# Design review: a minibinder against human Cadherin-23

The binder covers a patch of strands and connecting loops on a cadherin domain of human Cadherin-23. This surface mixes small and nonpolar residues with an exposed tryptophan, an arginine and several acidic side chains.

Target sequence: HFFDTYLLISEDTPVGSSVTQLLAQDMDNDPLVFGVSGEEASRFFAVEPDTGVVWLRQPLDRETKSEFTVEFSVSDHQGVITRKVNIQVGDVNDNAPTF

Starting binder, 94 residues: SLEEKLRERAYKLFKEQGLDVKKEEDPYLGYSLVLSSPNLGKSIIFFWIFFGEKRSPERIVRTLERIAEVYPPEEREKMKKVVEEFKEFVKELQ

Co-folded model of the target and the binder:
């Protein structure tokens, strides 16, 4: 069960930084394993399998690519749930438009 | 280094069991191991550095144990063998 469908991250985010944490709930407290799929997405983002922490693998450049649509997964012993998350790359000192 | 020994041992163990593992270049973190499976997608599984801190061998063992529990049935026994042998390697380092 994912809640984050949209993220804004700064293009200055250092590689190795955590950018979000995937949250999932298992009613039986079974172990959960998180993943990421897609060749491009997996080059830029990695997910820690046991915590769901997502971190940046490659430098971001808003002029080269300002947006990712990333498919994350959570698995237990019974099945897999996937969700697409839109990740936007913000400019340095961009505090994002308010609305 | 310890991180290199752990990565190379894990890689060898995955390969010996015929699991789908790749080494991928990471210009800022070194190379990483990527496992692929239906339950994880073609997922990025392994990092040796997290938030600027190295992972302990014990943390890595716990992560592998968790992954083995959700691995597809046809590969689960292979994954369990990797975990068992990796745990023995970690004990030898202590």
């Amino acid at each position: 069960h994912f809640f984050d469908t949209y993220l804004l991250i700064s293009e200055d985010t250092p590689v190795g930084s955590s950018v979000t944490q995937l949250l999932a709930q298992d009613m039986d407290n079974d172990p959960l394993v998180f993943g990421v799929s897609g060749e491009e997405a997996s080059r830029f983002f990695a997910v820690e399998p046991d915590t769901g922490v997502v971190w940046l693998r490659q430098p971001l450049d808003r002029e080269t690519k300002s947006e990712f649509t990333v498919e994350f997964s959570v698995s237990d012993h019974q099945g897999v749930i996937t969700r697409k998350v839109n990740i936007q790359v913000g400019d340095v000192n961009d505090n994002a438009p308010t609305f | 280094s310890l991180e290199e020994k752990l990565r190379e041992r894990a890689y060898k163990l995955f390969k010996e069991q015929g699991l789908d593992v790749k080494k991928e270049e990471d210009p800022y973190l070194g190379y990483s191991l990527v496992l692929s499976s239906p339950n994880l997608g073609k997922s990025i599984i392994f990092f040796w550095i997290f938030f600027g801190e190295k992972r302990s061998p014990e943390r890595i063992v716990r992560t592998l144990e968790r992954i083995a529990e959700v691995y597809p049935p046809e590969e689960r026994e292979k994954m369990k063998k990797v975990v068992e042998e990796f745990k023995e390697f970690v004990k030898e380092l202590q």

At the start, binder Leu29, Phe47 and Phe50 gather around target Trp55. Binder Glu24 and Asp26 pair with target Arg57, while binder Arg55 and Arg59 meet an acidic patch formed by target Glu48 and Asp50.

The structures and binding effects reported here come from predictions, not measurements. Each round makes one substitution in the working design, the best-ranked variant so far, and is compared with it.

## Round 1: Pro38 to Ile

Assuming the binder acquires Pro38 to Ile, the complex is predicted to be far less stable. Binder Pro38 lies in a loop with no steady target contact, and the variant cannot be placed reliably on the target. Contacts do not explain the loss, though proline's restricted backbone may help shape the loop. Proline stays.

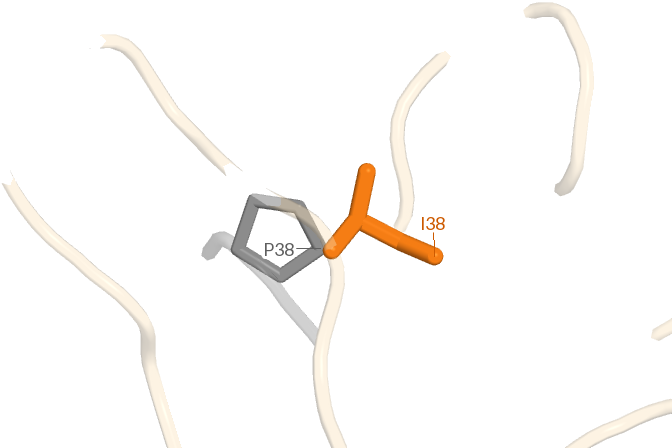
Binder Pro38 to Ile on the earlier pose, with the old side chain gray and the new one orange; target residues, blue in close-ups, are too distant to appear. Only one of the repeated predictions is pictured each time, with dashes for its possible hydrogen bonds; a bond that most other predictions lack is treated as absent in the text.

## Round 2: Arg55 to Glu

Relative to the working design, Arg55 to Glu is predicted to be highly detrimental to binding. This binder loop arginine rests against target Glu48 and forms a salt bridge with it, whereas the variant has no dependable binding pose. Reversing the charge probably turns attraction to the acidic patch into repulsion. The substitution is dropped.

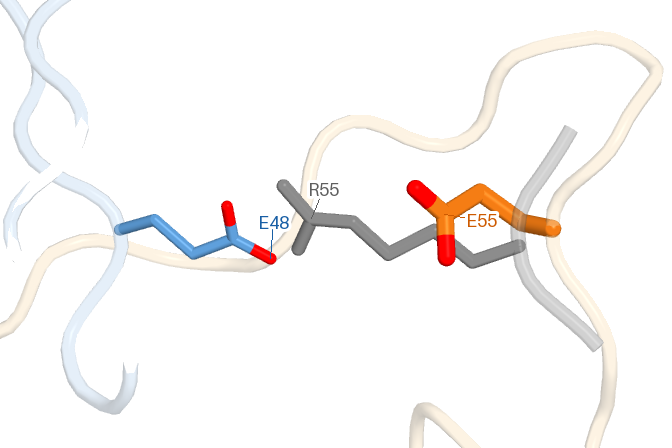
Binder Arg55 to Glu, laid onto the earlier pose beside target Glu48.

## Round 3: Glu53 to Lys

Changing binder Glu53 to Lys is expected to make binding much tighter. Neither side chain touches the target steadily from this loop, but the pose shifts. Binder Leu29 gains contact with target Gly16, and binder Ile45 settles against target Gly35 and Ser73, while binder Tyr28 leaves target Pro59.

The benefit appears indirect: exchanging a negative charge for a positive one may ease the approach to an acidic surface. Lys53 enters the working design.

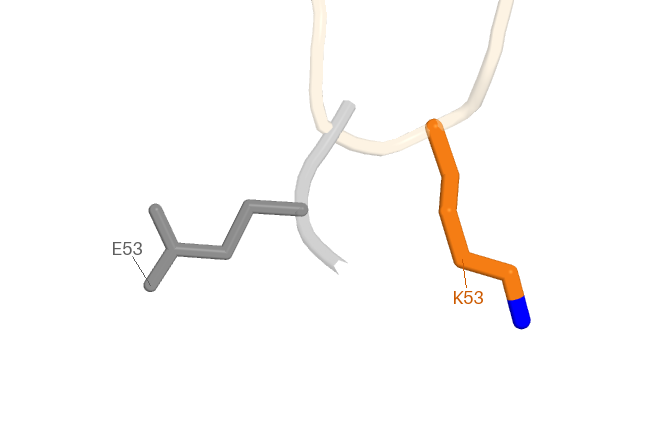
Binder Glu53 to Lys, with the old binder laid onto the new pose and no target residue near enough to draw.

## Round 4: Ile44 to Val

Benchmarked against the working design, the Ile44 to Val variant ranks about equally for predicted binding. Either residue in this binder loop only grazes target Val36, Ser37 and Gly38, so isoleucine's extra carbon seems to add little. Ile44 remains.

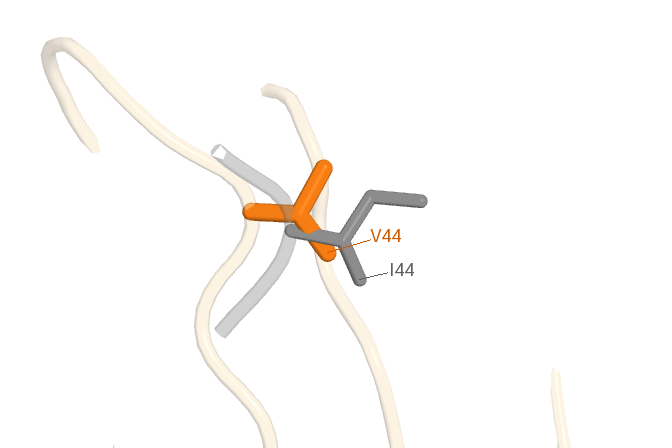
Binder Ile44 to Val, with no target residue close enough to show.

## Round 5: Phe50 to Tyr

The binder with Phe50 to Tyr is a weaker predicted hit than the working design. From the binder's third strand, Phe50 lies against target Ala46, Glu48 and Trp55. Tyrosine only brushes the first two. Binder Thr63 also loses its hydrogen bond to target Asp50, and binder Ile67 parts from target Pro49. The added hydroxyl may keep the ring from seating closely. Phenylalanine is kept.

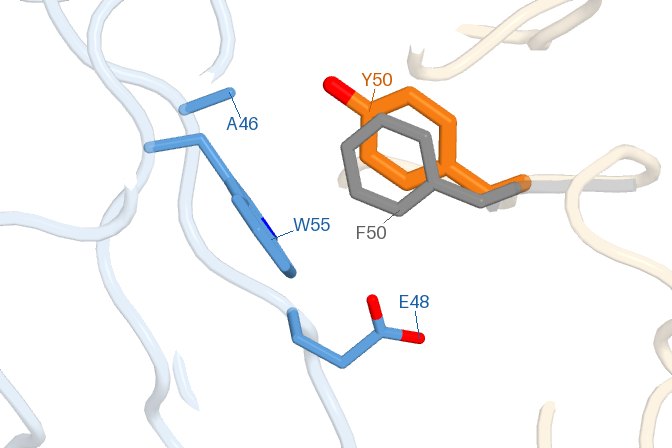
Binder Phe50 to Tyr beside target Ala46, Glu48 and Trp55.

## Round 6: Arg59 to Pro

If Arg59 to Pro is introduced, the predicted verdict for binding is severe impairment. Arg59, in the binder's second helix, forms salt bridges with target Glu48 and Asp50, and no reliable pose emerges with proline. Proline removes the charge and lacks the backbone NH used in helical hydrogen bonding; either change could contribute. Arg59 stays.

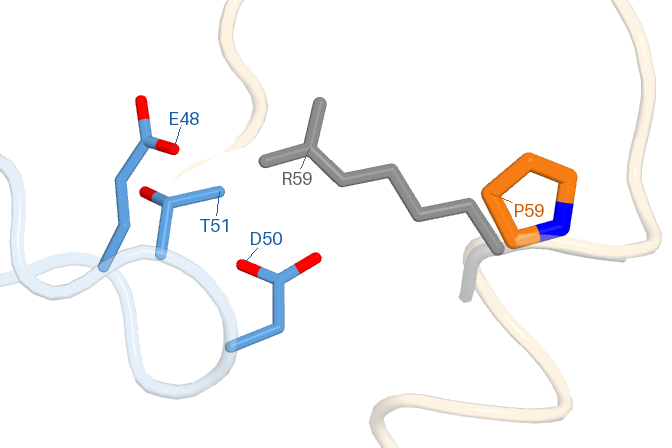
Binder Arg59 to Pro on the earlier pose, with target Glu48, Asp50 and Thr51.

## Round 7: Phe47 to Lys

Assuming the binder takes on Phe47 to Lys, the modelled complex is much less stable. In the working design, this third-strand ring covers target Val33, Phe34 and Gly35. Lysine instead hydrogen-bonds to target Ser42. Binder Ile67 picks up target Val33, but the packing gained in round 3 disappears.

Glycine leaves the target strand exposed, and a flat ring probably covers it better than a flexible, charged chain. Phe47 is retained.

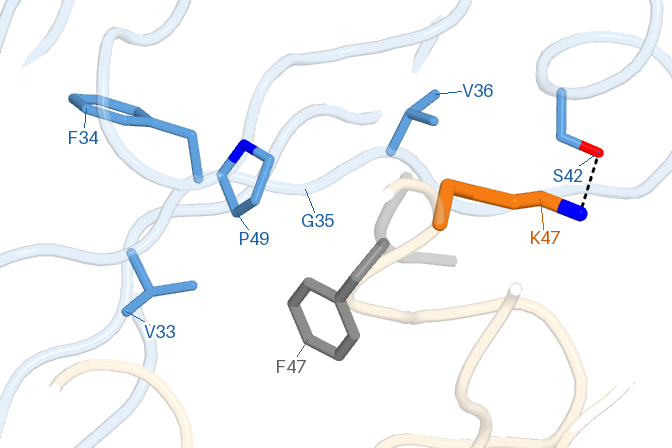
Binder Phe47 to Lys among target residues including Val33, Phe34, Gly35 and Ser42.

## Round 8: Val70 to Asp

Val70 to Asp is expected to be strongly detrimental to binding. In the binder's second helix, valine sits against target Ser75, and aspartate hydrogen-bonds to it instead. The pose shifts: binder Leu29 leaves target Gly16 and Trp55, binder Ile45 leaves target Gly35, and binder Phe51 reaches target Gly16. The hydrogen bond may not repay the cost of bringing a carboxylate near target Asp76. Valine stays.

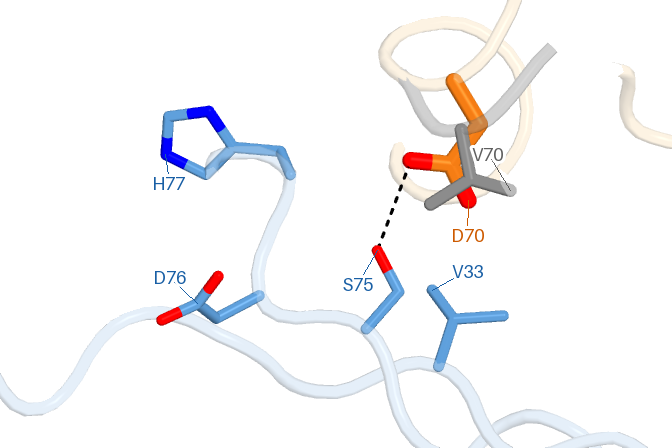
Binder Val70 to Asp with target Val33, Ser75, Asp76 and His77.

## Round 9: Phe50 to Asn

Changing binder Phe50 to Asn should make predicted binding much weaker. Asparagine hydrogen-bonds to target Glu48 but gives up the ring's packing against target Ala46, Glu48 and Trp55. Binder Leu29 also separates from target Gly16, and binder Thr63 loses its hydrogen bond to target Asp50. As with tyrosine, added polarity seems a poor exchange for close nonpolar contact. The working design is unchanged.

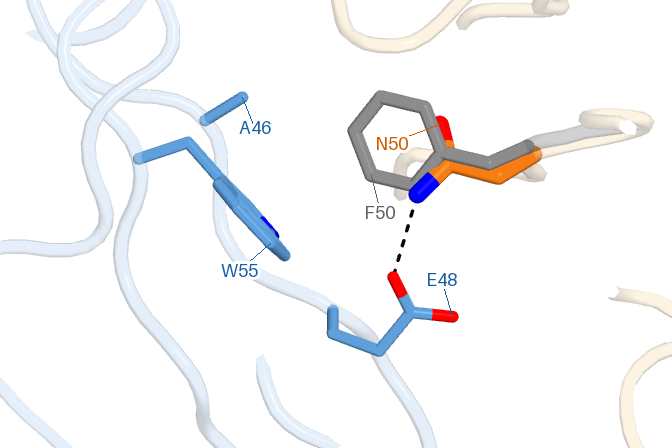
Binder Phe50 to Asn beside target Ala46, Glu48 and Trp55.

## Round 10: Phe46 to Pro

Benchmarked against the working design, the Phe46 to Pro variant ranks lower for computed binding. Binder Phe46, in the third strand, makes a backbone-to-backbone hydrogen bond with target Val36 and rests against target Val36 and Ser42. Proline merely skims target Gly35 and Val36. Binder Trp48 loses target Ala46 and Arg57, although binder Lys53 reaches target Trp55.

Proline suits strand pairing poorly, so the lost backbone bond is a plausible cause. The substitution is not carried forward.

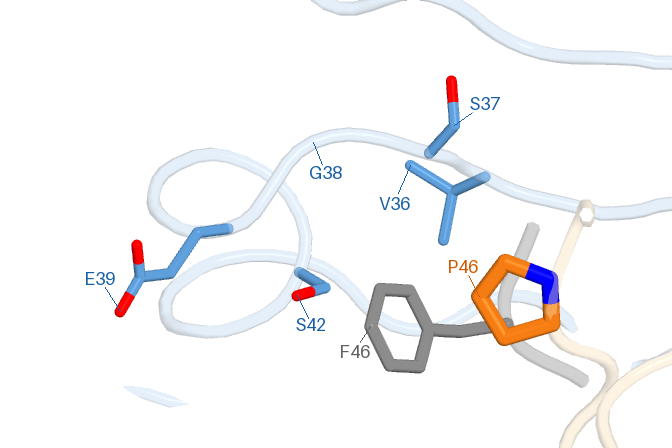
Binder Phe46 to Pro with target Val36, Ser37, Gly38, Glu39 and Ser42.

## Round 11: Leu29 to Ser

The binder with Leu29 to Ser is a far weaker predicted hit than the working design. Leucine reaches from a binder loop to target Gly16 and Trp55, while serine makes no lasting target contact. Serine is probably too short and polar to cover the tryptophan's ring. Leu29 stays.

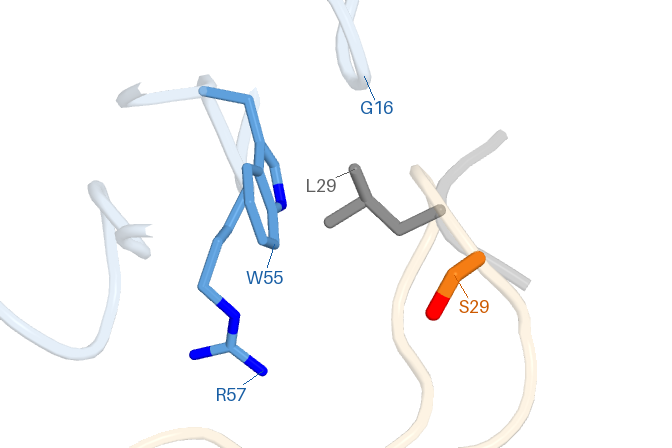
Binder Leu29 to Ser near target Gly16, Trp55 and Arg57.

## Round 12: Phe50 to Ala

If Phe50 to Ala is introduced, binding is predicted to suffer. Alanine loses the ring's contacts with target Ala46, Glu48 and Trp55, and the pose shifts. Binder Ile67 gains target Val33, but binder Leu29 leaves target Gly16 and binder Ile45 leaves target Gly35 and Ser73. Together with tyrosine and asparagine, this suggests that the position needs both bulk and a nonpolar surface. Phe50 remains.

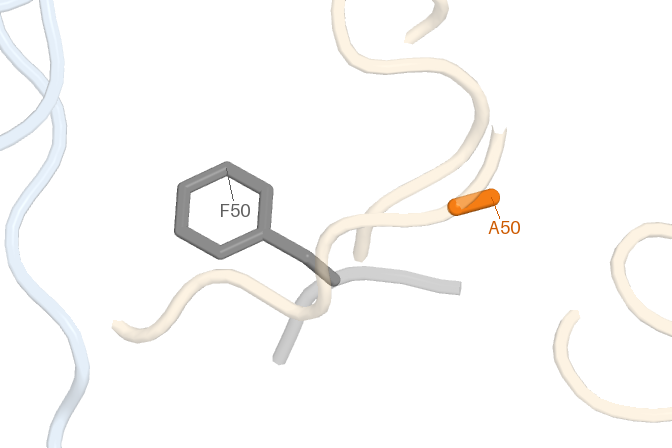
Binder Phe50 to Ala, with the old binder laid onto the new pose and no target residue within drawing range.

## Round 13: Ile67 to Trp

Assuming the binder acquires Ile67 to Trp, the complex is expected to be far less stable. Isoleucine in the binder's second helix touches target Pro49, and the variant has no trustworthy pose. The large indole may not fit between helix and target. Isoleucine is kept.

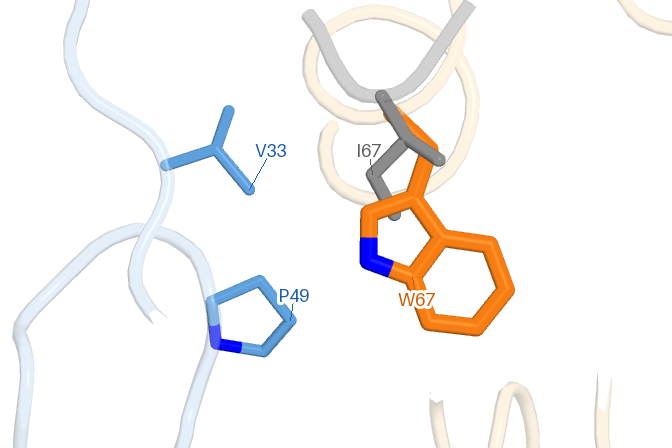
Binder Ile67 to Trp with target Val33 and Pro49.

## Round 14: Leu35 to Arg

Relative to the working design, Leu35 to Arg is predicted to be very harmful to binding. Leu35, on the binder's second strand, has no persistent target contact, yet arginine leaves the pose uncertain. Interface contacts offer no explanation; the charge may disturb the binder's own packing. Leucine stays.

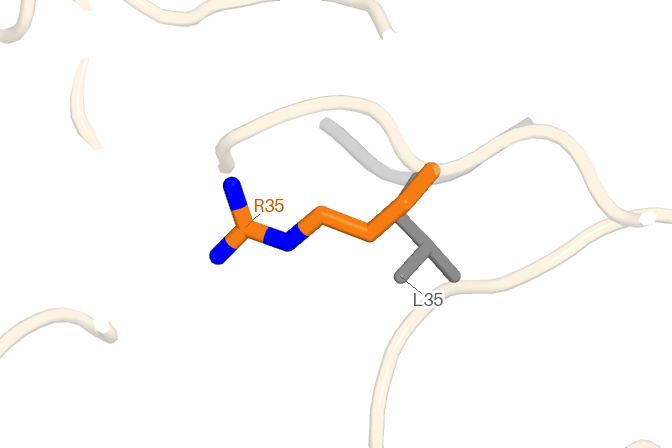
Binder Leu35 to Arg, with no target residue near enough to draw.

## Round 15: Phe46 to Ser

Changing binder Phe46 to Ser is expected to make binding tighter. Serine keeps the backbone hydrogen bond and packing with target Val36, while giving up target Ser42. Binder Ile44 gains a backbone hydrogen bond to target Ser37, and binder Phe50 reaches target Pro49. In exchange, binder Thr63 loses its hydrogen bond to target Asp50, and binder Ile67 leaves target Pro49.

Read beside proline, this suggests that backbone pairing matters more than the ring, and that a small side chain may let the strands settle together. Ser46 joins Lys53 in the working design.

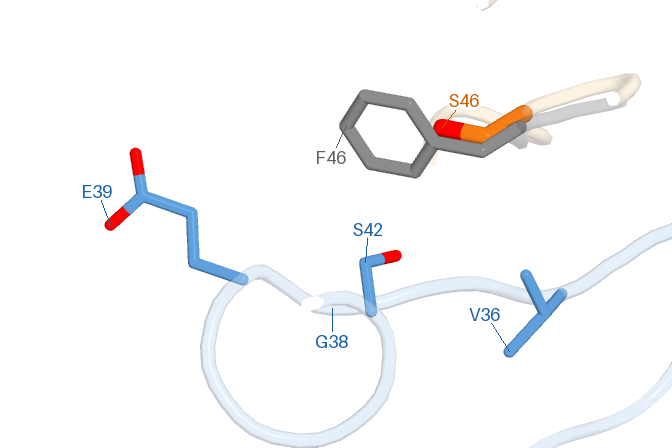
Binder Phe46 to Ser with target Val36, Gly38, Glu39 and Ser42.

## Round 16: Arg55 to Trp

Benchmarked against the working design, the Arg55 to Trp variant ranks about equally for predicted binding. The binder's new tryptophan lies against target Glu48, replacing the salt bridge. Binder Phe50 gains target Val47 but loses target Trp55, and binder Leu29 loses target Gly16. Packing may compensate for the missing charge pair, without the repulsion inferred for glutamate. Arginine is retained.

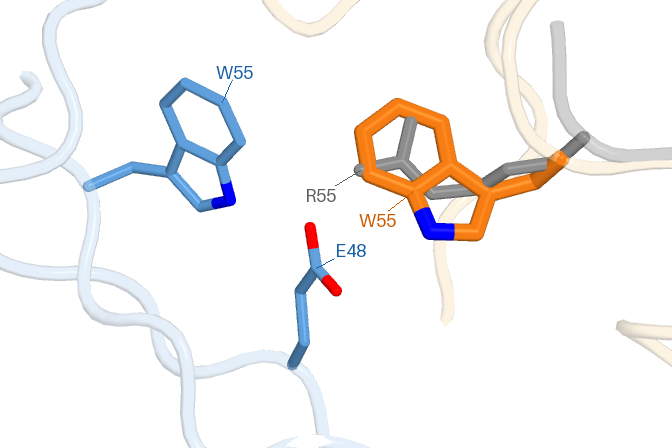
Binder Arg55 to Trp beside target Glu48 and the target's own Trp55.

## The resulting design

The best variant overall carries Glu53 to Lys and Phe46 to Ser. It ranks far above the start for predicted binding, and its interface is modelled with confidence.

Final sequence: SLEEKLRERAYKLFKEQGLDVKKEEDPYLGYSLVLSSPNLGKSIISFWIFFGKKRSPERIVRTLERIAEVYPPEEREKMKKVVEEFKEFVKELQ

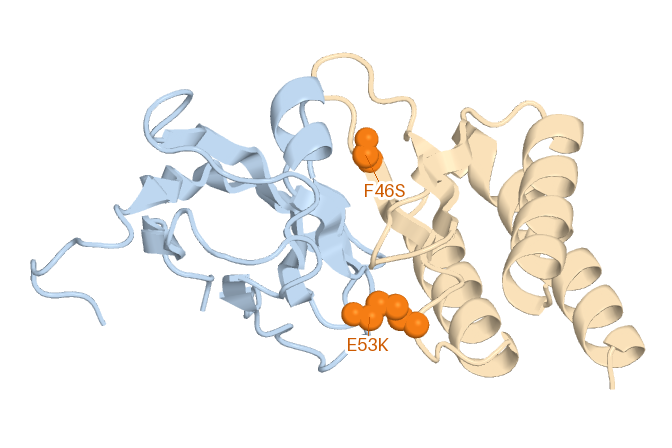
The whole final complex, with the target pale blue, the binder pale orange and side chains that differ from the start as orange spheres.

## What this target wants from a binder

The predictions favor nonpolar cover at the center of the site: binder Leu29 and Phe50 around target Trp55, and binder Phe47 across target Val33 to Gly35. Smaller or more polar replacements all rank lower. On the binder's second helix, they prefer compact aliphatic side chains, with isoleucine over tryptophan at 67 and valine over aspartate at 70.

Beside target Val36, they favor an intact backbone hydrogen bond from binder position 46, where serine does best of the residues tried.

Toward target Glu48 and Asp50, they favor binder Arg59, along with arginine or tryptophan at binder position 55. Lysine is preferred at binder position 53 despite having no steady contact. Binder Glu24 and Asp26 also pair with target Arg57, but their contribution is untested.

Within the binder, the predictions argue against acidic residues at 53, 55 and 70, and against proline at 46 and 59. They also favor keeping Leu35 and Pro38, which may support the fold that presents this interface.